Engineer: This minibinder covers a surface of an Aspergillaceae ribonuclease H where positively charged side chains border an aromatic and aliphatic patch.

Target: MPYKMEIFTDGGCRNNGQPGATGAAAAVFQFLNRTQTLTRYLSEAESPTSQRAELTGIIIALEEALRKYNRLYFYPYLQVTIYSDSQYAVRCMTVWRATWVQNGWRNSNGDPVANTDLLWEALQLQEEIEKNGVVHYAWIPRTQNTMADAAVNQRLDQRY

Starting binder: DKEKELEDIRDNVDLYLLMLGLSEDSQDLLNALQEVADNYDEDDADPKVVIINKLKELGLDKYIPVVKAAASKELAEEVREAQ

Modelled complex:
């Protein structure tokens, strides 16, 4: 019987594309009768973008899923489903990643793929989970991602 | 890190109930754990103690063995082997 984790992720960036941009990312673990919310602030020193914030949300989800799994007393087959309202992030993790592994991380213009540092980190975490599990990514509309969106905005308001 | 220990206990309760087929039949336990988590402070006692005291307060003593199993690797292994 598989152990299931349903995780809603989001990321946001204030003043995107301007000096002083700041970001935040969130992952919300939805259990039967409880949620657990994790957030991470992306300071202006990190030069965040909305795309990087969305990928960071996925990384938080994968990191915490692995941490939780490693603290279980038994190791059932793990099913992780990550929900995101970012078509970019979902496509990176489901469609474009396979192409990039084979072509040396180059886009169709021959240039290096953006955000490869984060994409590589997410890939390594997913591979660890998939030693005894599976990770699925599902796109959802923003209206179905309200808890993660609220967590991002709250973390941005906290400013650290 | 007492808050992470509390989360770990809750995750292992979920695992234990899943293995016993009791997840839907244990709603009052899950609600009690949520109440503890909503009010838990790092200055409070050990999470296991806080949970057990809450269960006694609510008249839910029947779940104390489940919480102990979820907080003890040795006891959890005994439950797994008994299946």
């Amino acid at each position: 019987m598989p152990y299931k984790m349903e995780i809603f992720t989001d990321g946001g960036c204030r003043n995107n594309g301007q000096p002083g941009a700041t970001g935040a990312a969130a992952a919300v673990f939805q259990f039967l009768n409880r949620t657990q919310t994790l957030t991470r602030y992306l300071s202006e020193a990190e030069s965040p973008t909305s795309q990087r914030a969305e990928l960071t949300g996925i990384i938080i989800a994968l990191e915490e899923a692995l941490r939780k799994y490693n603290r279980l007393y038994f190791y059932p087959y793990l099913q992780v489903t990550i929900y995101s309202d970012s078509q970019y992030a979902v496509r990176c993790m489901t469609v474009w990643r396979a192409t990039w592994v084979q072509n040396g991380w180059r886009n169709s213009n021959g240039d290096p793929v953006a955000n490869t540092d984060l994409l590589w980190e997410a890939l390594q975490l997913q591979e660890e989970i998939e030693k005894n599990g599976v990770v699925h990514y599902a796109w959802i509309p923003r209206t179905q991602n309200t808890m993660a969106d609220a967590a991002v905005n709250q973390r941005l308001d906290q400013r650290y | 890190d007492k808050e992470k220990e509390l989360e770990d206990i809750r995750d292992n309760v979920d695992l234990y109930l899943l293995m016993l087929g009791l997840s839907e039949d244990s709603q009052d336990l899950l609600n009690a754990l949520q109440e503890v988590a909503d009010n838990y402070d790092e200055d409070d006692a050990d999470p296991k103690v806080v949970i057990i005291n809450k269960l006694k307060e609510l008249g839910l003593d029947k779940y104390i063995p489940v919480v102990k199993a979820a907080a003890s690797k040795e006891l959890a292994e005994e439950v797994r082997e008994a299946q």

How do they meet?

Analyst: Mostly through the binder's first helix, which reaches the target's basic Arg34, Arg67, Lys68 and Arg71 and its hydrophobic Tyr3, Leu72, Phe74 and Pro76. The structures and binding effects are computed, not measured, and may be mistaken.

Engineer: Binder Leu15, in helix 1, nestles against those hydrophobic residues. What does Leu15→Ile do?

Analyst: It gives a poorer predicted binder, with no reliable placement. Branching nearer the backbone probably fits this patch less well.

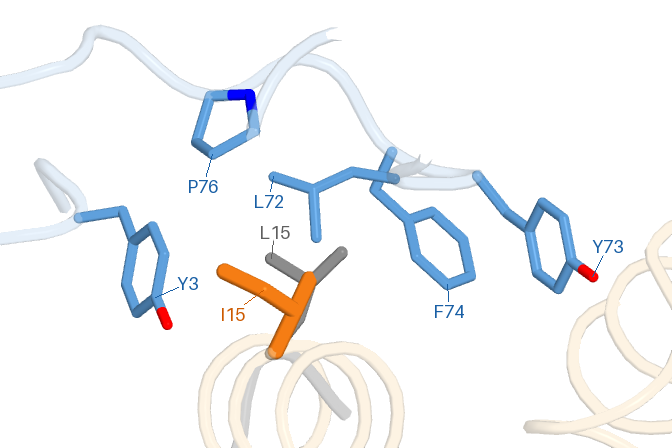
Leu15→Ile, with the old side chain gray, the new one orange, and target Tyr3, Leu72, Tyr73, Phe74 and Pro76 blue. Only one of the repeated predictions is pictured each time, with dashes for its possible hydrogen bonds; the text follows the consensus of the predictions, so the two can differ.

Engineer: In that helix, Arg10 lies against target Arg34, and Leu18 against target Met1. What about Arg10→Leu + Leu18→Arg?

Analyst: This variant is a better predicted binder and becomes the running best. Leu10 still touches target Arg34, while Arg18 meets target Tyr3 and hydrogen-bonds to the Lys4 backbone. Binder Asp14 also gains a hydrogen bond to Tyr3. Removing repulsion from Arg34 may help, but neither mutation can be credited alone.

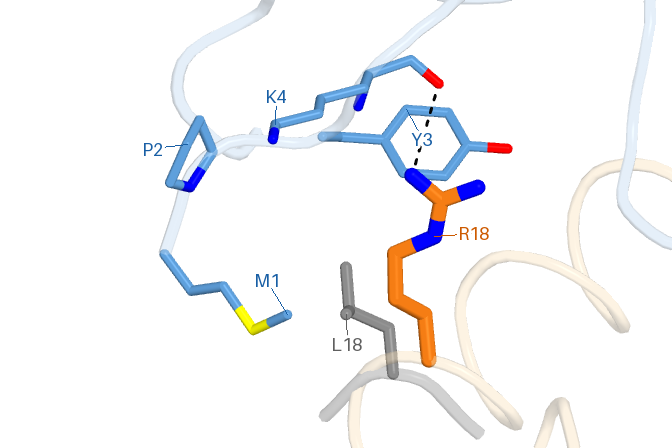
Leu18→Arg beside target Met1, Pro2, Tyr3 and Lys4.

Engineer: And Leu10→Ile, at that contact with target Arg34?

Analyst: The result is a poorer predicted binder. Ile10 keeps the contact, but binder Asp14 no longer rests on target Tyr3, and binder Arg18 loses its backbone partner. The different branching may nudge the helix.

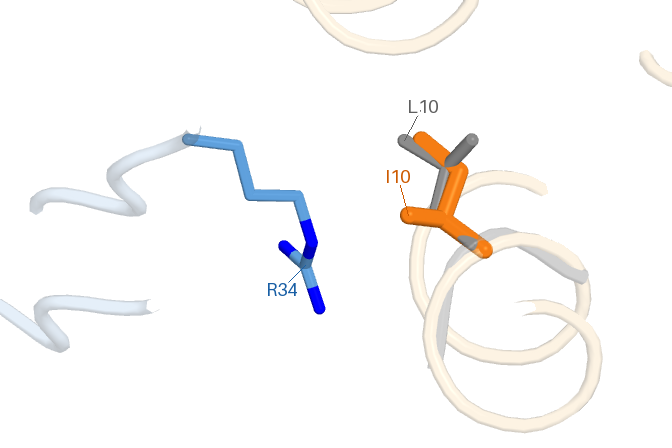
Leu10→Ile beside target Arg34.

Engineer: Binder loop residues Ser23 and Glu24 only graze target Leu32. How does Ser23→Thr + Glu24→Asp fare?

Analyst: It is a poorer predicted binder. Thr23 still brushes Leu32, and Asp24 has no lasting partner. These marginal contacts don't explain the decline.

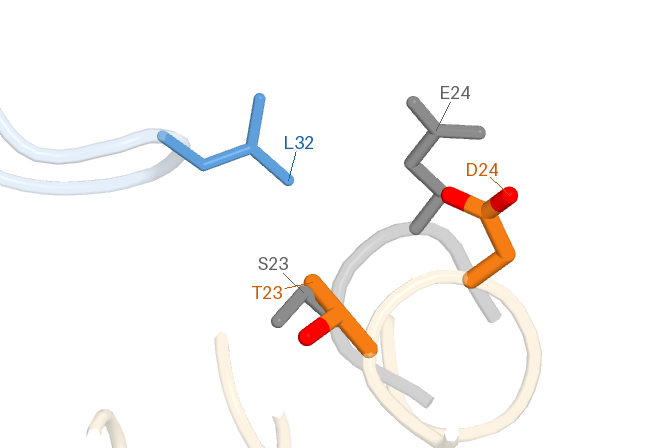
Ser23→Thr + Glu24→Asp near target Leu32.

Engineer: Back in helix 1, Asp14 hydrogen-bonds to target Tyr3 and touches Phe31. What happens with Asp14→Ser?

Analyst: That makes a far poorer predicted binder, with no dependable docking. Serine may be too short to preserve the bond, and it lacks the charge.

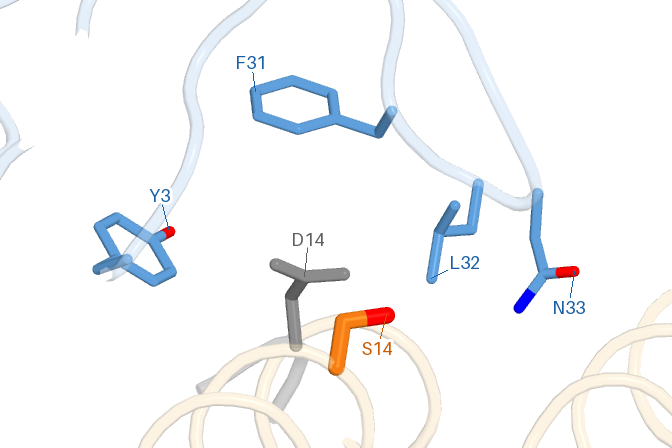
Asp14→Ser with target Tyr3, Phe31, Leu32 and Asn33.

Engineer: Tyr16, on the same helix, has no persistent target contact. What about Tyr16→Asp?

Analyst: It is a far poorer predicted binder, and its placement is uncertain. Direct contacts don't account for this. Aspartate might destabilize the helix or the binder's own packing.

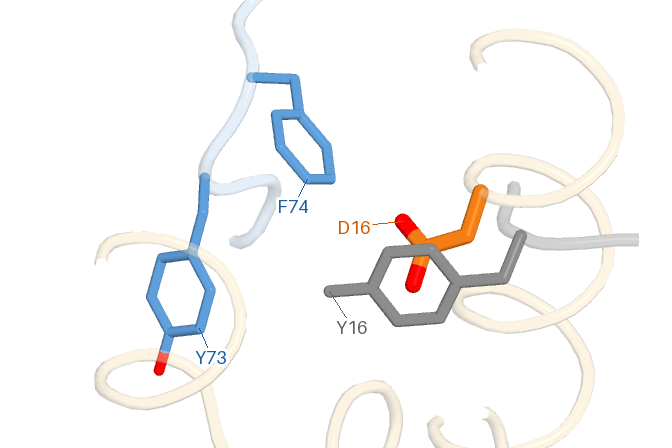
Tyr16→Asp near target Tyr73 and Phe74.

Engineer: Leu33, in binder helix 2, also lacks a steady partner. What does Leu33→Phe give?

Analyst: A far better predicted binder, which becomes the running best. The ring rests against target Asn33, plausibly filling space that leucine cannot reach. Elsewhere, binder Glu7 switches its salt bridge from target Arg34 to Arg67.

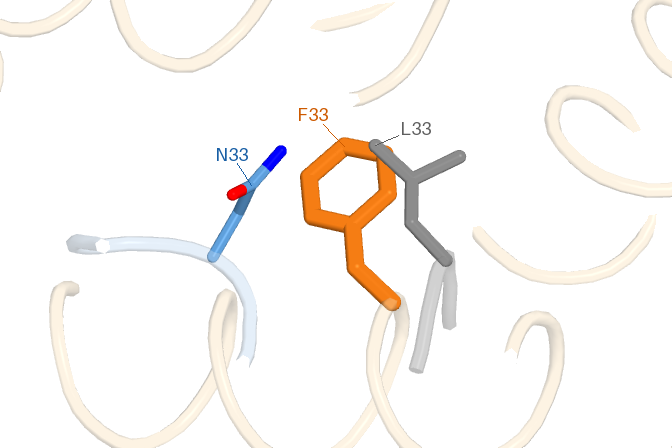
Leu33→Phe beside target Asn33.

Engineer: Asn12, in binder helix 1, touches target Leu72 and Tyr73 and hydrogen-bonds to the latter's backbone. How about Asn12→Arg?

Analyst: The variant is a better predicted binder and is carried forward. Arg12 still touches both residues, and hydrogen-bonds to target Tyr73 and the Arg71 backbone. Its reach and hydrogen bonding apparently outweigh the nearby positive charge of Arg71.

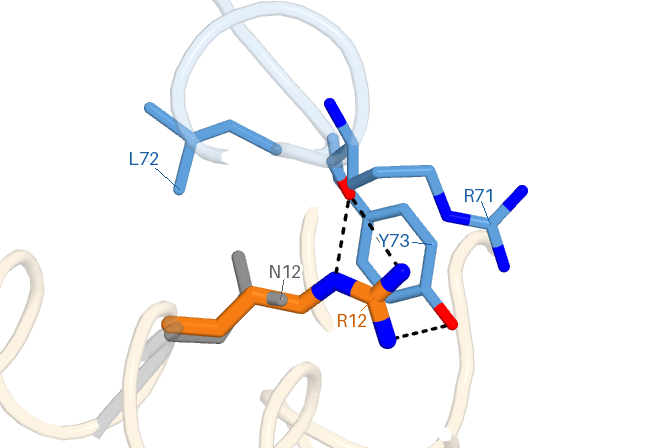
Asn12→Arg with target Arg71, Leu72 and Tyr73.

Engineer: Its neighbor Asp11 forms salt bridges with target Arg34 and Lys68. What follows from Asp11→Tyr?

Analyst: A far poorer predicted binder. The binder shifts, with Tyr11 lying against target Tyr73 and bonding to it through its own backbone. Losing the carboxylate probably removes an anchor between two positive charges.

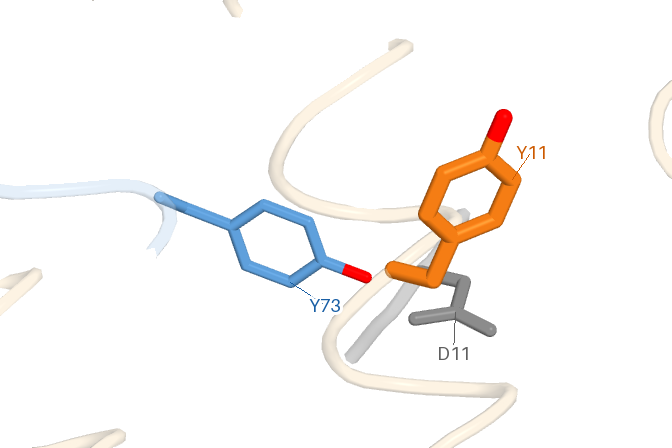
Asp11→Tyr near target Tyr73, with the old binder laid onto the new pose.

Engineer: Binder Leu10 now leans on target Arg34, and its backbone hydrogen-bonds to target Asn33. What about Leu10→Phe?

Analyst: This is a far poorer predicted binder. Phe10 touches Arg34 but lacks the backbone bond, and binder Gln34 loses its bond to target Thr35. The ring may be too bulky here.

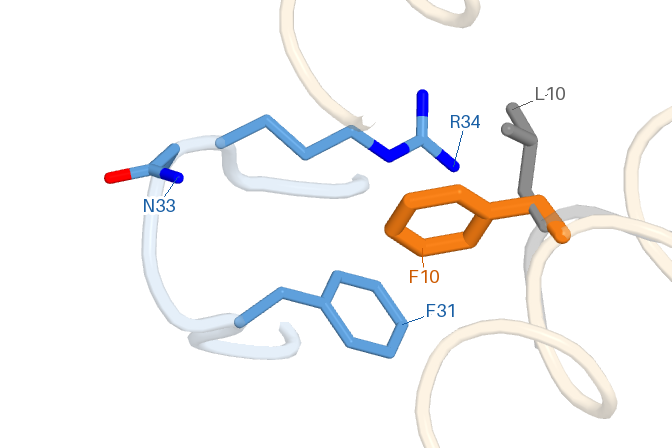
Leu10→Phe with target Phe31, Asn33 and Arg34.

Engineer: Leu10→Tyr + Arg18→Leu changes that same leucine along with binder Arg18, which touches target Tyr3 and Leu32. How does it do?

Analyst: The pair yields a far poorer predicted binder. Tyr10 retains only the Arg34 contact, and Leu18 only Tyr3. Crowding at position 10 would fit the phenylalanine result, though the two mutations aren't separated.

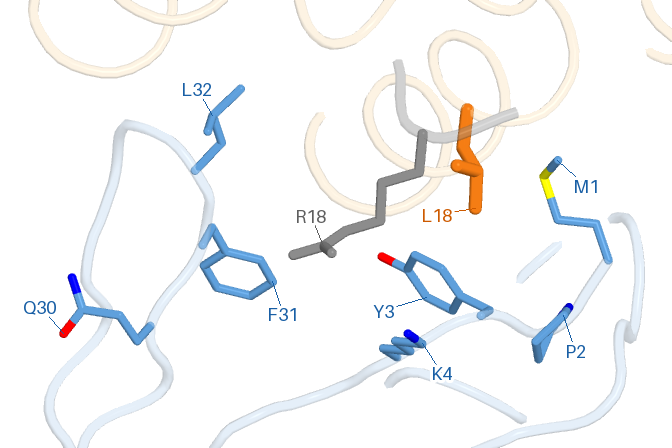
Arg18→Leu with target residues including Met1, Tyr3 and Leu32.

Engineer: Binder Asp14 now bonds to target Tyr3 and the Leu32 backbone. Gln34, in helix 2, touches target Arg34 and bonds to the Thr35 backbone. What of Asp14→Arg + Gln34→Arg?

Analyst: It is a far poorer predicted binder, without a trustworthy placement. Added positive charge near target Arg34 may be repelled, but either mutation could be responsible.

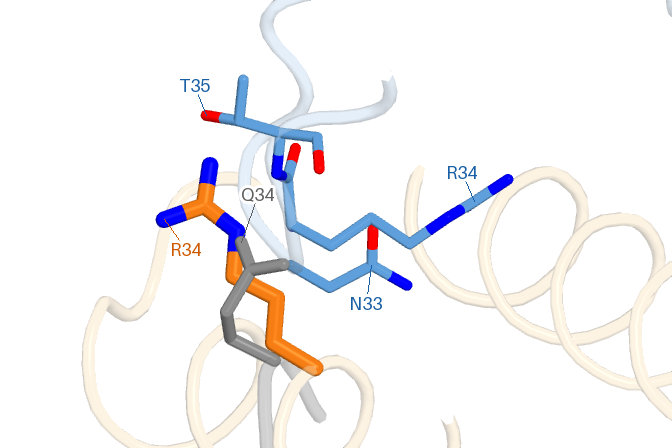
Gln34→Arg near target Asn33, Arg34 and Thr35, with the variant laid onto the earlier pose.

Engineer: And Asp14→Ile alone, replacing that partner of target Tyr3 and Leu32?

Analyst: Again a far poorer predicted binder, with no settled arrangement. Isoleucine's side chain cannot hydrogen-bond, which suggests that hydrophobic bulk is no substitute for aspartate's polar contacts.

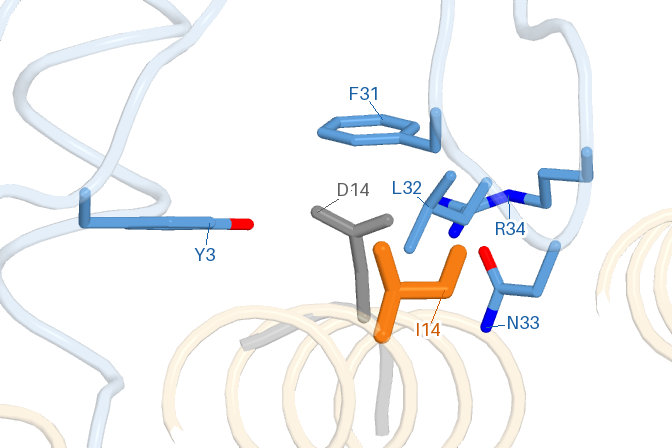
Asp14→Ile near target Tyr3, Phe31 and Leu32, with the variant laid onto the earlier pose.

Engineer: What if Arg18→Glu reverses the binder's charge against target Tyr3 and Leu32?

Analyst: A far poorer predicted binder results. Glu18 only skims Tyr3, and binder Leu10 loses its backbone bond to target Asn33. Glutamate probably offers too little nonpolar surface here.

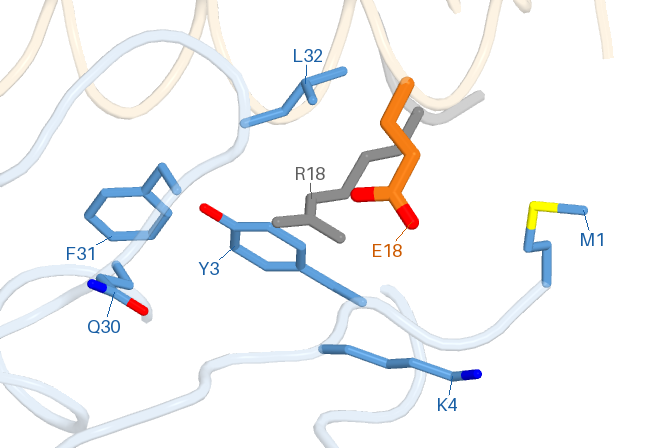
Arg18→Glu with target residues including Tyr3, Lys4 and Leu32.

Engineer: Binder Arg12 lies along target Leu72 and bonds to Arg71 and Tyr73. What does Arg12→Ile do?

Analyst: It produces a far poorer predicted binder that cannot be placed with confidence. Both asparagine and arginine form hydrogen bonds to this stretch of the target, so losing them is a likely cause.

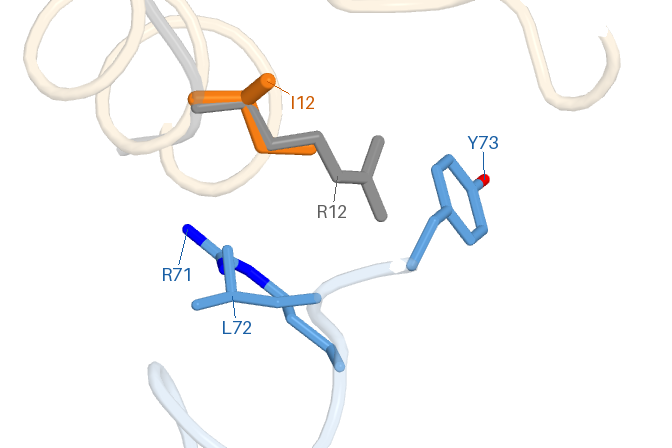
Arg12→Ile beside target Arg71, Leu72 and Tyr73.

Engineer: And Arg18→Ile, at the binder's contact with target Tyr3 and Leu32?

Analyst: It is a comparable predicted binder, so the running best keeps arginine. Ile18 sits against target Met1 and Tyr3, suggesting that packing matters more here than positive charge.

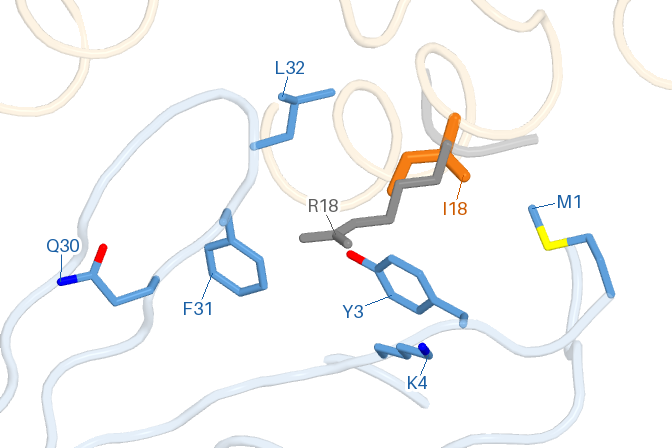
Arg18→Ile with target residues including Met1, Tyr3 and Leu32.

Engineer: Which design is best overall?

Analyst: The one carrying Arg10→Leu + Asn12→Arg + Leu18→Arg + Leu33→Phe. It is a far better predicted binder than the start, with a confidently modelled interface.

Final binder: DKEKELEDILDRVDLYLRMLGLSEDSQDLLNAFQEVADNYDEDDADPKVVIINKLKELGLDKYIPVVKAAASKELAEEVREAQ

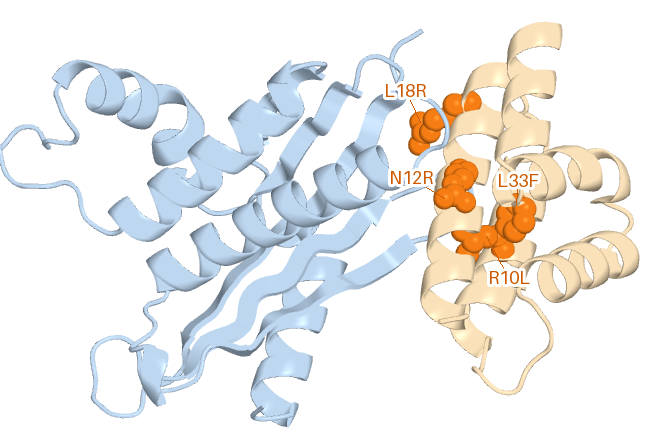
The final complex, with the target pale blue, the binder pale orange and the mutated side chains as orange spheres.

Engineer: What does this target want from a binder?

Analyst: The predictions favor a first helix combining acidic anchors with closely fitted hydrophobic side chains. Binder Asp11 bridges target Arg34 and Lys68, while binder Asp14 bonds to target Tyr3. Leucine suits binder positions 10 and 15, a long hydrogen-bond donor suits 12, and either arginine or isoleucine supplies packing at 18. Binder Tyr16, which touches target Phe74 in the final model, is worth keeping, and helix 2 benefits from phenylalanine at 33.

They disfavor replacing either aspartate anchor, aromatic rings at 10, isoleucine at 10, 12 or 15, and acidic side chains at 16 or 18.